Designing an antibody Fv against the RelE toxin

The binder covers a surface of the target where β-strands carrying aromatic and arginine side chains lie beside helices and the N-terminus. The target is the addiction module toxin RelE from Actinopolyspora.

Target sequence: MGRYFLRWGDVAEDAYKKLPGTQQRAVDKRMAQLAENPKDGSSYDPTTDRWTTTADSGSIMIVFALHDNTLRITILRLV

Starting design: VH: QVQLVQSGAEVKKPGSSVKVSCKASGGSFRRSAIGWVRQAPGQGLEWMGVIAIIYDVTDYPQRFQGRVTITADESTATAYMELRSLRSDDTAVYYCARGLSDLNTPPTFAYWGQGTLVTVSS VL: DIQMTQSPSSLSASVGDRVTITCRASDMIDNDLNWYQHKPGEAPKLLIYSTSKLHTGVPSRFSGSGSGTDFTLTINNLQPEDFATYYCQQDYTNPLSFGGGTKVEIK

Folding the sequences together gives this model.
């Protein structure tokens, strides 16, 4: 499962399910990287306390919350 | 229906390795996680590790780190658990389990194989 | 690592009884607590996930409650098929862990 547990919110999961298979696989690859090192290749917004990263050569933006003290990641949105 | 069928019982000598297979049917194999649990005689259930197949990510408790390897083969829908440097206290029934959810790690493990007895004796 | 402590380690009960089994986590696990039933010669069987959600096919005489660190499995109207060992299991953080088990025996 990697260093961090991944949890998907309903909105993000619904968005994932609507993606074509090639884009789902690109998101899967990025999720594997987040589970090992969520801050690498990600941007932090201190006003919202949210992190953003991308998949599929930037065509998909992933918004997540990082709970570093409990090693958990909550996937909030795909854009 | 979801079904997990494990390989047969094994008798091993100390210092050797064992590799137990777990063939899954039903549902999407890629969209599942496979966990491995053992129970030694007179003992409780013990996690050995998990593979999240969709993300190709594994995790092991520290006590098994370096001795256990969990892999999956999507083409045959089969997961494997290899335990190396066997000791007599590795004698146990080994179970594979499969999760309900395909995106969260870990999922809840609702489907279980029949178990594989591994006996380690000299 | 999160340690899961079950209580009691064993109990004796009669058919028709109400039994309760407790499980305590060494640190906060929110509601990420599952219960399994295990009978000799069989694979473990999922009863309850996410503290209180009944898995498909599990009789309604089983219920789960709790949050945070303290959790309870309740079996109402104990049946002959309920004599087994019960394990709690957390899936909040790595590594996954089971409680030590509670053996429910015929009185």
């Amino acid at each position: 499962m990697g260093r961090y547990f991944l949890r998907w919110g309903d909105v993000a999961e619904d968005a994932y399910k609507k993606l074509p298979g090639t884009q789902q696989r690109a998101v899967d690859k990025r999720m594997a990287q987040l589970a090992e090192n969520p801050k690498d290749g990600s941007s932090y917004d201190p006003t919202t306390d949210r992190w953003t990263t991308t998949a599929d050569s930037g065509s998909i933006m992933i918004v997540f919350a990082l709970h570093d003290n409990t090693l958990r990641i909550t996937i909030l949105r795909l854009v | 229906q979801v079904q997990l069928v494990q390989s047969g019982a094994e008798v091993k000598k100390p210092g050797s390795s064992v590799k137990v297979s777990c063939k899954a049917s039903g549902g999407s194999f890629r969209r599942s996680a496979i966990g491995w649990v053992r129970q030694a005689p007179g003992q409780g259930l013990e996690w050995m590790g998990v593979i999240a197949i969709i993300y190709d990510v594994t995790d092991y408790p520290q006590r098994f780190q370096g001795r256990v390897t969990i892999t999956a083969d999507e083409s045959t829908a089969t997961a494997y658990m290899e335990l190396r440097s066997l000791r007599s206290d590795d004698t146990a029934v080994y179970y594979c389990a499969r999760g309900l959810s395909d995106l969260n790690t870990p999922p809840t493990f609702a489907y279980w194989g029949q178990g594989t007895l591994v006996t380690v004796s000299s | 690592d999160i340690q899961m402590t079950q209580s009691p380690s064993s109990l004796s009960a009669s058919v028709g009884d109400r039994v309760t089994i407790t499980c305590r986590a060494s640190d906060m696990i929110d509601n990420d607590l599952n219960w399994y039933q295990h009978k000799p010669g069989e694979a473990p069987k999922l009863l309850i996930y996410s503290t209180s959600k009944l898995h498909t096919g599990v009789p309604s005489r089983f219920s789960g409650s709790g949050s945070g660190t303290d959790f309870t499995l309740t079996i109402n109207n104990l049946q002959p098929e309920d004599f087994a060992t019960y394990y709690c299991q957390q899936d909040y953080t790595n590594p996954l862990s089971f409680g030590g088990g509670t053996k429910v025996e015929i009185k």

All structures and effects on binding described here are computed, not measured. Residues are numbered sequentially along each chain, without an antibody numbering scheme. Each variant is made from and compared with the template, meaning the best design so far.

Light Asp32 in CDR-L1 forms salt bridges with target Arg7 and Arg72. What does Asp32→Asn do?

Prediction: Predicted binding is unchanged. The neutral amide only grazes the arginines, so these salt bridges appear dispensable.

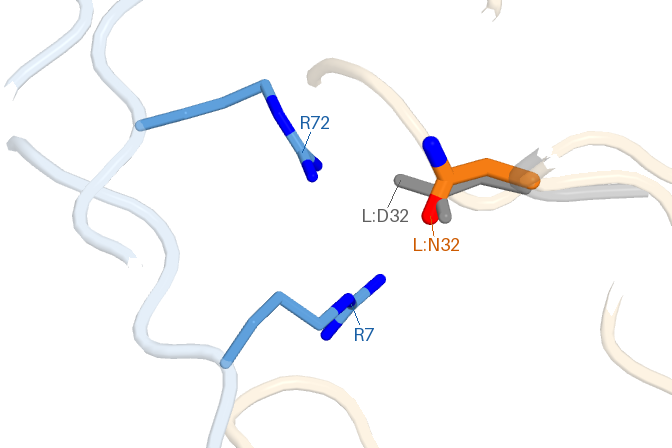
Light Asp32→Asn near target Arg7 and Arg72, with the old side chain gray, the new one orange and target residues blue. The close-ups each come from a single predicted structure, whose polar contacts are dashed; a bond that most other predictions lack is treated as absent in the text.

Heavy Asn104 in CDR-H3 rests against target Arg7 and hydrogen-bonds to the backbone of target Trp8. How does Asn104→Ser fare?

Prediction: The mutation is predicted to be harmless, though no improvement. Serine keeps both interactions, suggesting that a smaller polar group can do the same job.

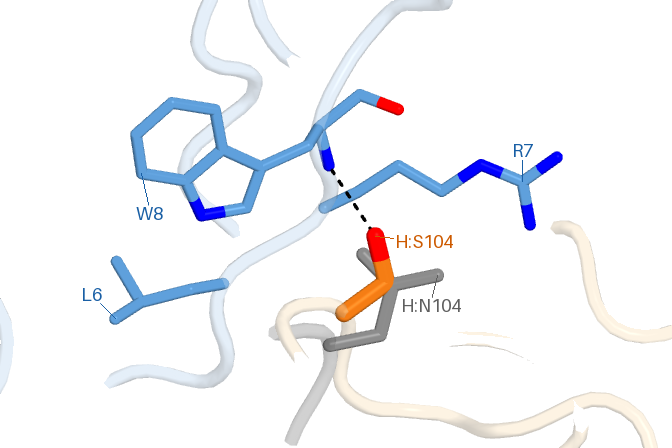
Heavy Asn104→Ser with target Leu6, Arg7 and Trp8.

Heavy Pro106 touches target Met1 and Phe5, and its backbone hydrogen-bonds to target Arg7. What follows from Pro106→Arg?

Prediction: The calculation shows no preference. Arginine retains only the Phe5 contact, while heavy Ser101 gains a hydrogen bond to target Glu13. Gains and losses may cancel.

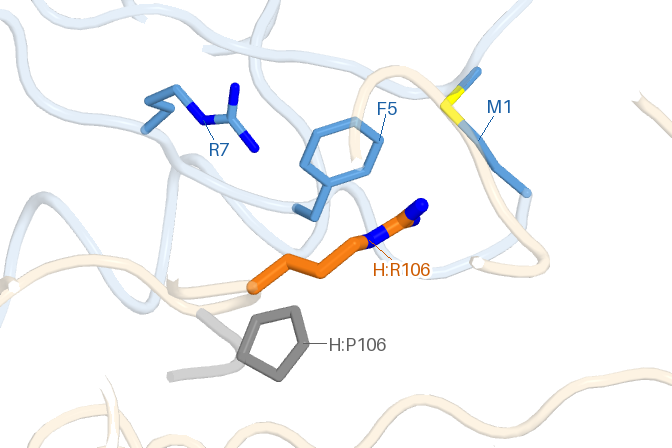
Heavy Pro106→Arg with target Met1, Phe5 and Arg7.

Heavy Tyr55 in CDR-H2 lies against target Leu6, Asp28, Met31 and Ala32 and hydrogen-bonds to target Trp8. What is the effect of Tyr55→Lys?

Prediction: Predicted binding is sharply reduced, and the complex cannot be modelled reliably. A flexible, charged chain is probably a poor substitute for a flat ring in this largely nonpolar patch, even with Asp28 nearby.

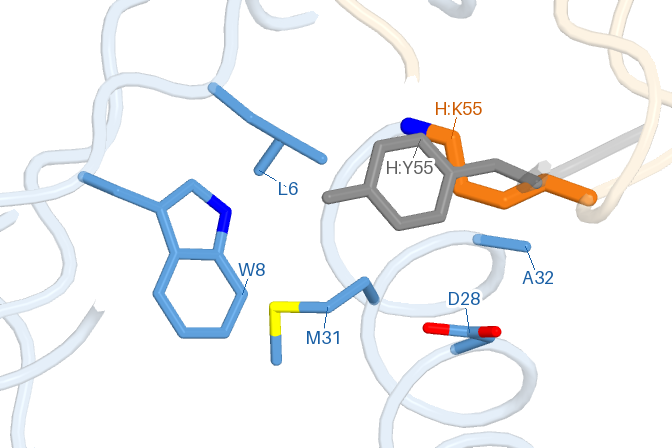
Heavy Tyr55→Lys laid onto the template's pose, with target Leu6, Trp8, Asp28, Met31 and Ala32.

Heavy Arg31 in CDR-H1 brushes target Tyr16 and Gln24. How does Arg31→Tyr compare?

Prediction: It leaves predicted binding about the same. The ring settles against Tyr16 and hydrogen-bonds to Gln24, but light Asp32 loses its salt bridge to target Arg7, perhaps offsetting the gain.

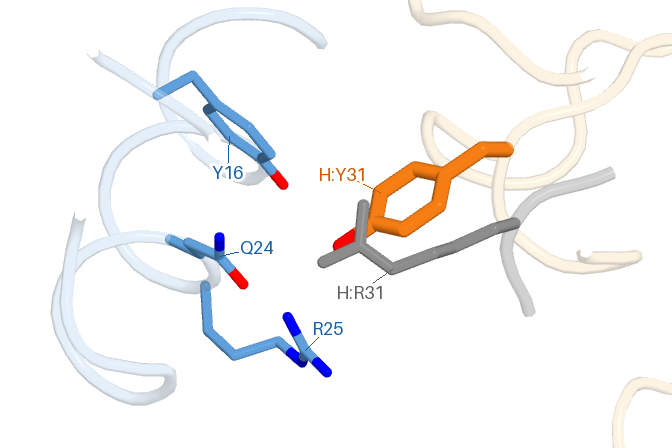
Heavy Arg31→Tyr with target Tyr16, Gln24 and Arg25.

Light Thr93 in CDR-L3 makes glancing contact with target Phe5 and Thr70. What happens with Thr93→Asn?

Prediction: This mutation is neither favored nor disfavored. Asparagine stays just as peripheral, which probably explains the indifference.

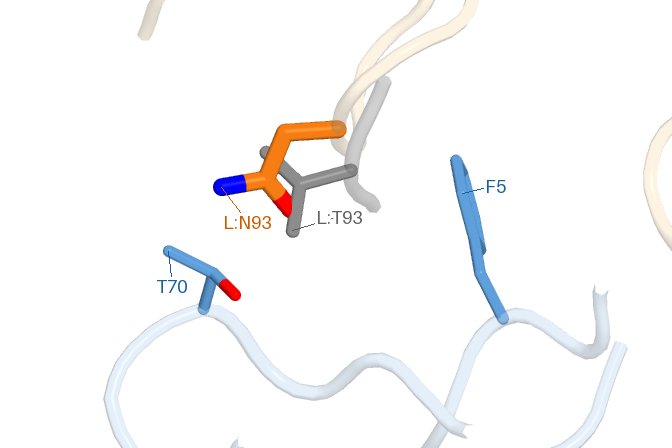
Light Thr93→Asn with target Phe5 and Thr70.

Heavy Tyr55 occupies the patch around target Leu6 and Met31, heavy Leu103 sits against target Trp8 and Tyr16, and the backbone of light Asp91 hydrogen-bonds to target Arg7. What do heavy Tyr55→Ser, heavy Leu103→Phe and light Asp91→Phe do together?

Prediction: The variant is disfavored by the calculation and yields no trustworthy binding geometry. Removing the tyrosine ring is a plausible cause, given the lysine result, but the three effects cannot be separated.

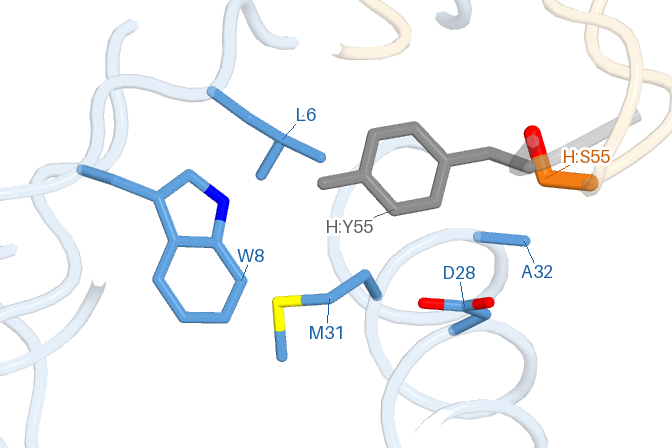
Heavy Tyr55→Ser laid onto the template's pose, with target Leu6, Trp8, Asp28, Met31 and Ala32.

Light Asp32 pairs with target Arg7 and Arg72 in the template. What about the nonpolar substitution Asp32→Leu?

Prediction: Predicted binding holds steady. Leucine leans on Arg7, and light Thr93 moves against target Thr70. As with asparagine, a negative charge seems unnecessary here.

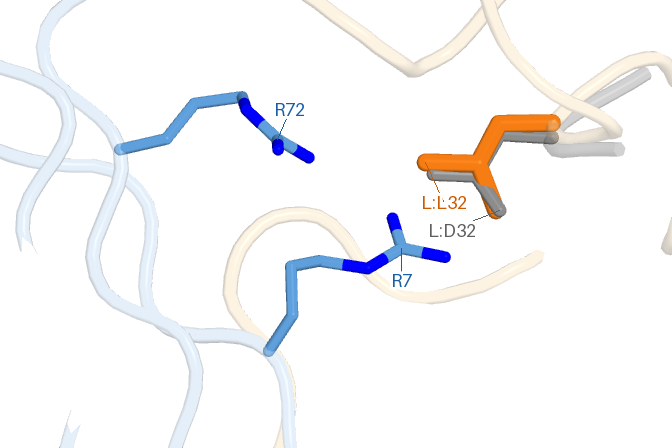
Light Asp32→Leu with target Arg7 and Arg72.

Light Tyr92 lies against target Thr70 and Arg72, and its backbone hydrogen-bonds to Arg72. What results from Tyr92→Ser?

Prediction: The change is predicted to be harmless. Serine hydrogen-bonds to Arg72, while the ring's contacts and the salt bridge from light Asp32 to target Arg7 disappear. This tyrosine apparently matters much less than heavy Tyr55.

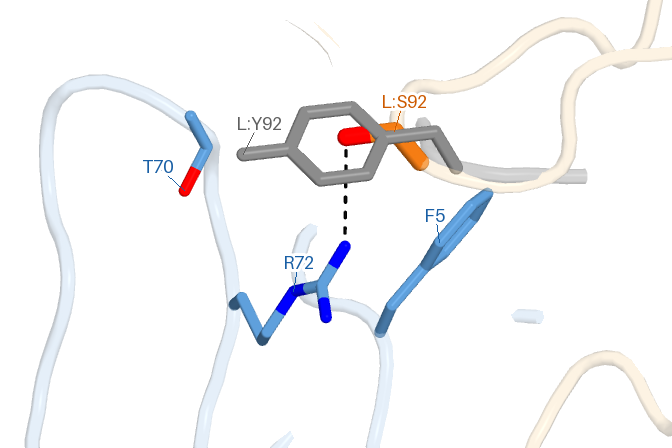
Light Tyr92→Ser with target Phe5, Thr70 and Arg72.

Heavy Asp102 sits near the like-charged target Glu13, heavy Ala110 has no stable target contact, and light Asn94 touches target Phe5. How do heavy Asp102→Pro, heavy Ala110→Gly and light Asn94→Pro fare together?

Prediction: Predicted binding is greatly improved, and this variant becomes the template. Heavy Pro102 only skims Glu13, which now hydrogen-bonds to heavy Ser101. Light Pro94 covers target Met1 as well as Phe5, while heavy Gly110 stays clear of the target. Elsewhere, heavy Arg31 settles on target Tyr16, heavy Tyr55 leaves target Asp28, and light Asp32 loses its salt bridge to target Arg72. Relief of charge repulsion, added nonpolar contact and stiffer loops could all contribute, but no single mutation can be credited.

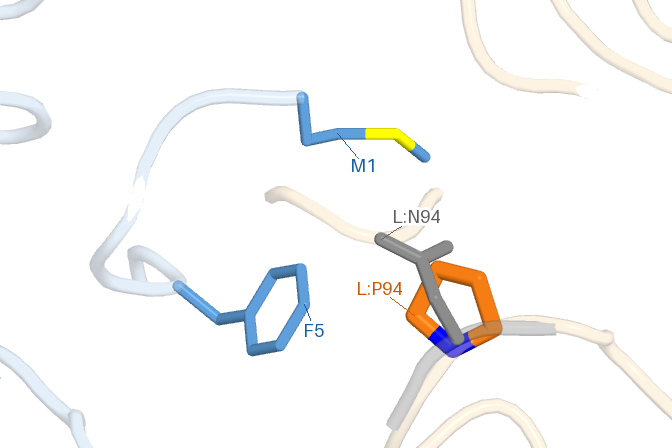
Light Asn94→Pro with target Met1 and Phe5.

Heavy Gly99, at the base of CDR-H3, has no lasting contact with the target. What does Gly99→Ala do?

Prediction: It is predicted to be helpful and is carried into the template. Alanine also stays off the target, so contacts do not explain the gain. It may steady the loop by restricting the backbone.

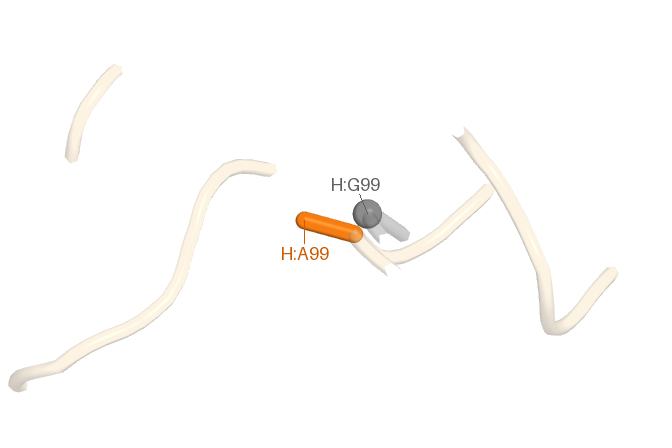
Heavy Gly99→Ala, with no target residue close enough to be drawn.

Light Asp91 now holds target Arg7 through a salt bridge and a backbone hydrogen bond. What is the effect of Asp91→Leu?

Prediction: Predicted binding is unchanged, and the template keeps aspartate. Leucine makes no consistent target contact, but heavy Tyr55 regains target Asp28 and heavy Asp59 hydrogen-bonds to the backbone of target Met1. These shifts may compensate for another lost salt bridge.

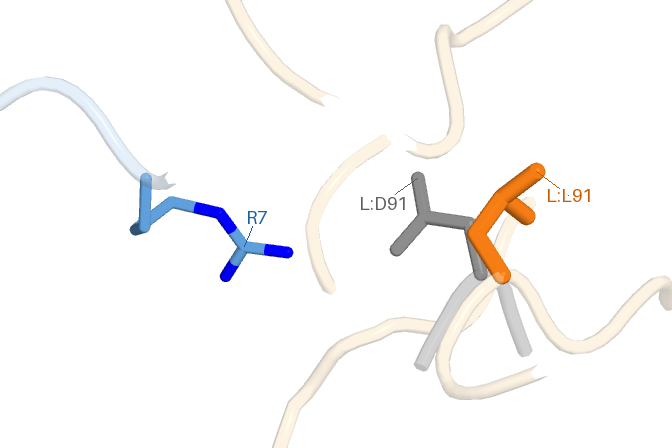
Light Asp91→Leu with target Arg7.

Heavy Leu103 nestles against target Trp8, Glu13 and Tyr16. How does Leu103→Ser compare?

Prediction: The calculation strongly disfavors it. Serine makes a backbone hydrogen bond to Trp8 but gives up leucine's side-chain contacts. Heavy Pro102 moves against Trp8 and Glu13, apparently without making up the loss. This aromatic patch probably needs a well-fitting nonpolar side chain to cover it.

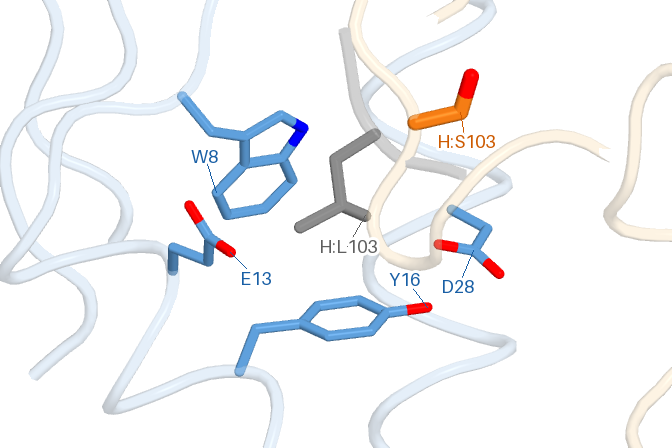
Heavy Leu103→Ser with target Trp8, Glu13, Tyr16 and Asp28.

Heavy Ile54 touched target Asp28 in the starting design but has no persistent target contact in the template. What follows from Ile54→Val?

Prediction: This variant is favored by the calculation and becomes the template. Heavy Val54 and Tyr55 both meet Asp28, and target Trp8 hydrogen-bonds to Tyr55 and to the backbone of heavy Leu103, although heavy Ser101 releases target Glu13. Having one less carbon may let CDR-H2 seat more closely.

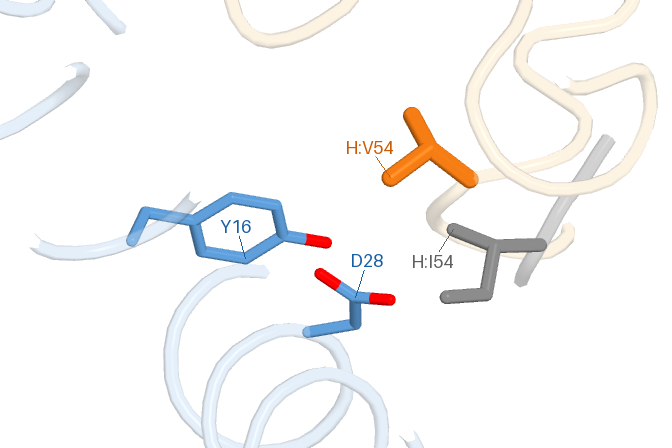
Heavy Ile54→Val with target Tyr16 and Asp28.

Heavy Leu103 covers target Trp8, Glu13 and Tyr16, light Asp32 pairs with target Arg7, and light Tyr92 contacts target Arg72. What do heavy Leu103→Phe, light Asp32→Tyr and light Tyr92→Trp do together?

Prediction: The combination is predicted to be very harmful. Heavy Phe103 touches the same residues but loses the backbone hydrogen bond to Trp8, and heavy Tyr55 slips off target Asp28. Light Tyr32 lies along Arg7 and hydrogen-bonds to it, while light Trp92 keeps Arg72 and reaches target Thr70. The larger rings may crowd the interface, but the contacts do not single out a cause.

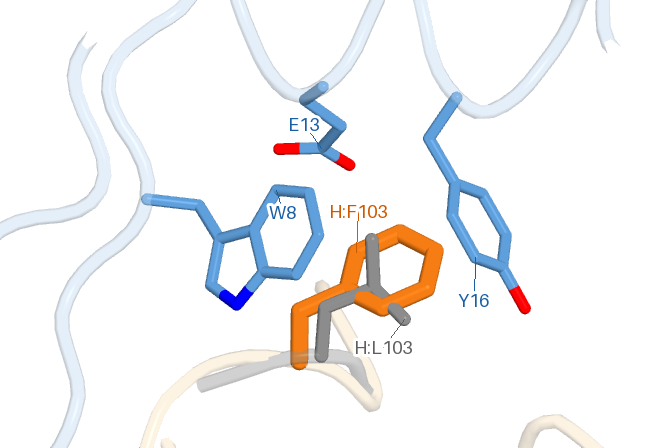
Heavy Leu103→Phe with target Trp8, Glu13 and Tyr16.

Heavy Val50 grazes target Met1, light Asp32 pairs with target Arg7, and light Pro94 covers target Met1 and Phe5. How do heavy Val50→Pro, light Asp32→Tyr and light Pro94→Arg fare together?

Prediction: Predicted binding falls steeply. Heavy Pro50 has no stable target contact, and light Tyr32 touches target Arg7 and Arg72. Light Arg94 keeps Phe5 but trades Met1 for target Arg3, while the backbones of heavy Thr105 and Pro106 lose their hydrogen bonds to Arg7. Proline might distort the heavy-chain strand, or arginine might sit poorly on this positively charged surface, but neither effect is isolated.

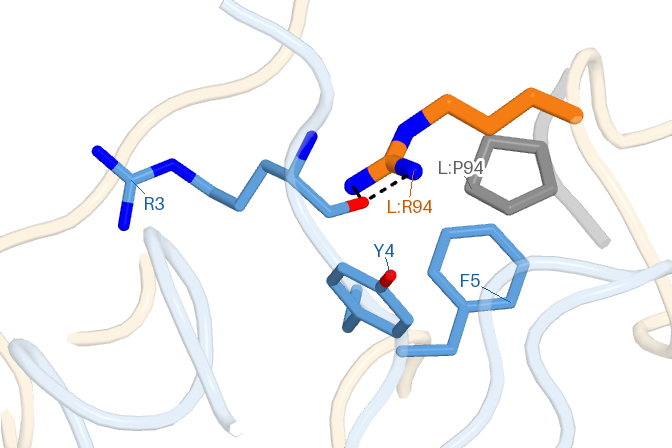
Light Pro94→Arg with target Arg3, Tyr4 and Phe5.

The best design carries heavy Ile54→Val, Gly99→Ala, Asp102→Pro and Ala110→Gly, plus light Asn94→Pro. Its interface is modelled with confidence, and its predicted binding is much improved over the start.

Final design: VH: QVQLVQSGAEVKKPGSSVKVSCKASGGSFRRSAIGWVRQAPGQGLEWMGVIAIVYDVTDYPQRFQGRVTITADESTATAYMELRSLRSDDTAVYYCARALSPLNTPPTFGYWGQGTLVTVSS VL: DIQMTQSPSSLSASVGDRVTITCRASDMIDNDLNWYQHKPGEAPKLLIYSTSKLHTGVPSRFSGSGSGTDFTLTINNLQPEDFATYYCQQDYTPPLSFGGGTKVEIK

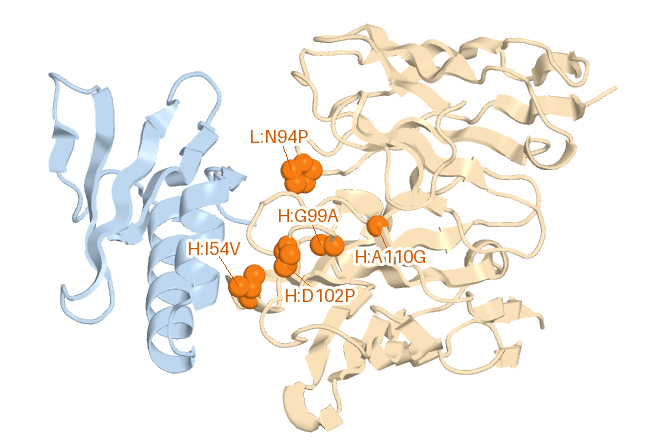
The final complex, with the target pale blue, the binder pale orange and side chains that differ from the start as orange spheres.

For this target, the predictions favor two anchors: tyrosine at heavy 55, against target Leu6, Trp8 and Met31, and leucine at heavy 103, against target Trp8 and Tyr16. Between these patches and target Phe5, heavy residues 104 to 106 follow the target strand and hydrogen-bond to its Leu6, Arg7 and Trp8. Valine is preferred to isoleucine at heavy 54, and alanine to glycine at heavy 99. Prolines at heavy 102 and light 94 with glycine at heavy 110 are favored as a set, which removes an acid near target Glu13 and adds nonpolar contact with target Met1.

The light-chain residues facing target Arg7 and Arg72 are more forgiving, and neither acid is individually required. The calculations argue against lysine at heavy 55 and serine at heavy 103. They also suggest caution with phenylalanine at heavy 103 and tyrosine at light 32, although these appear only in disfavored combinations and are never tested alone.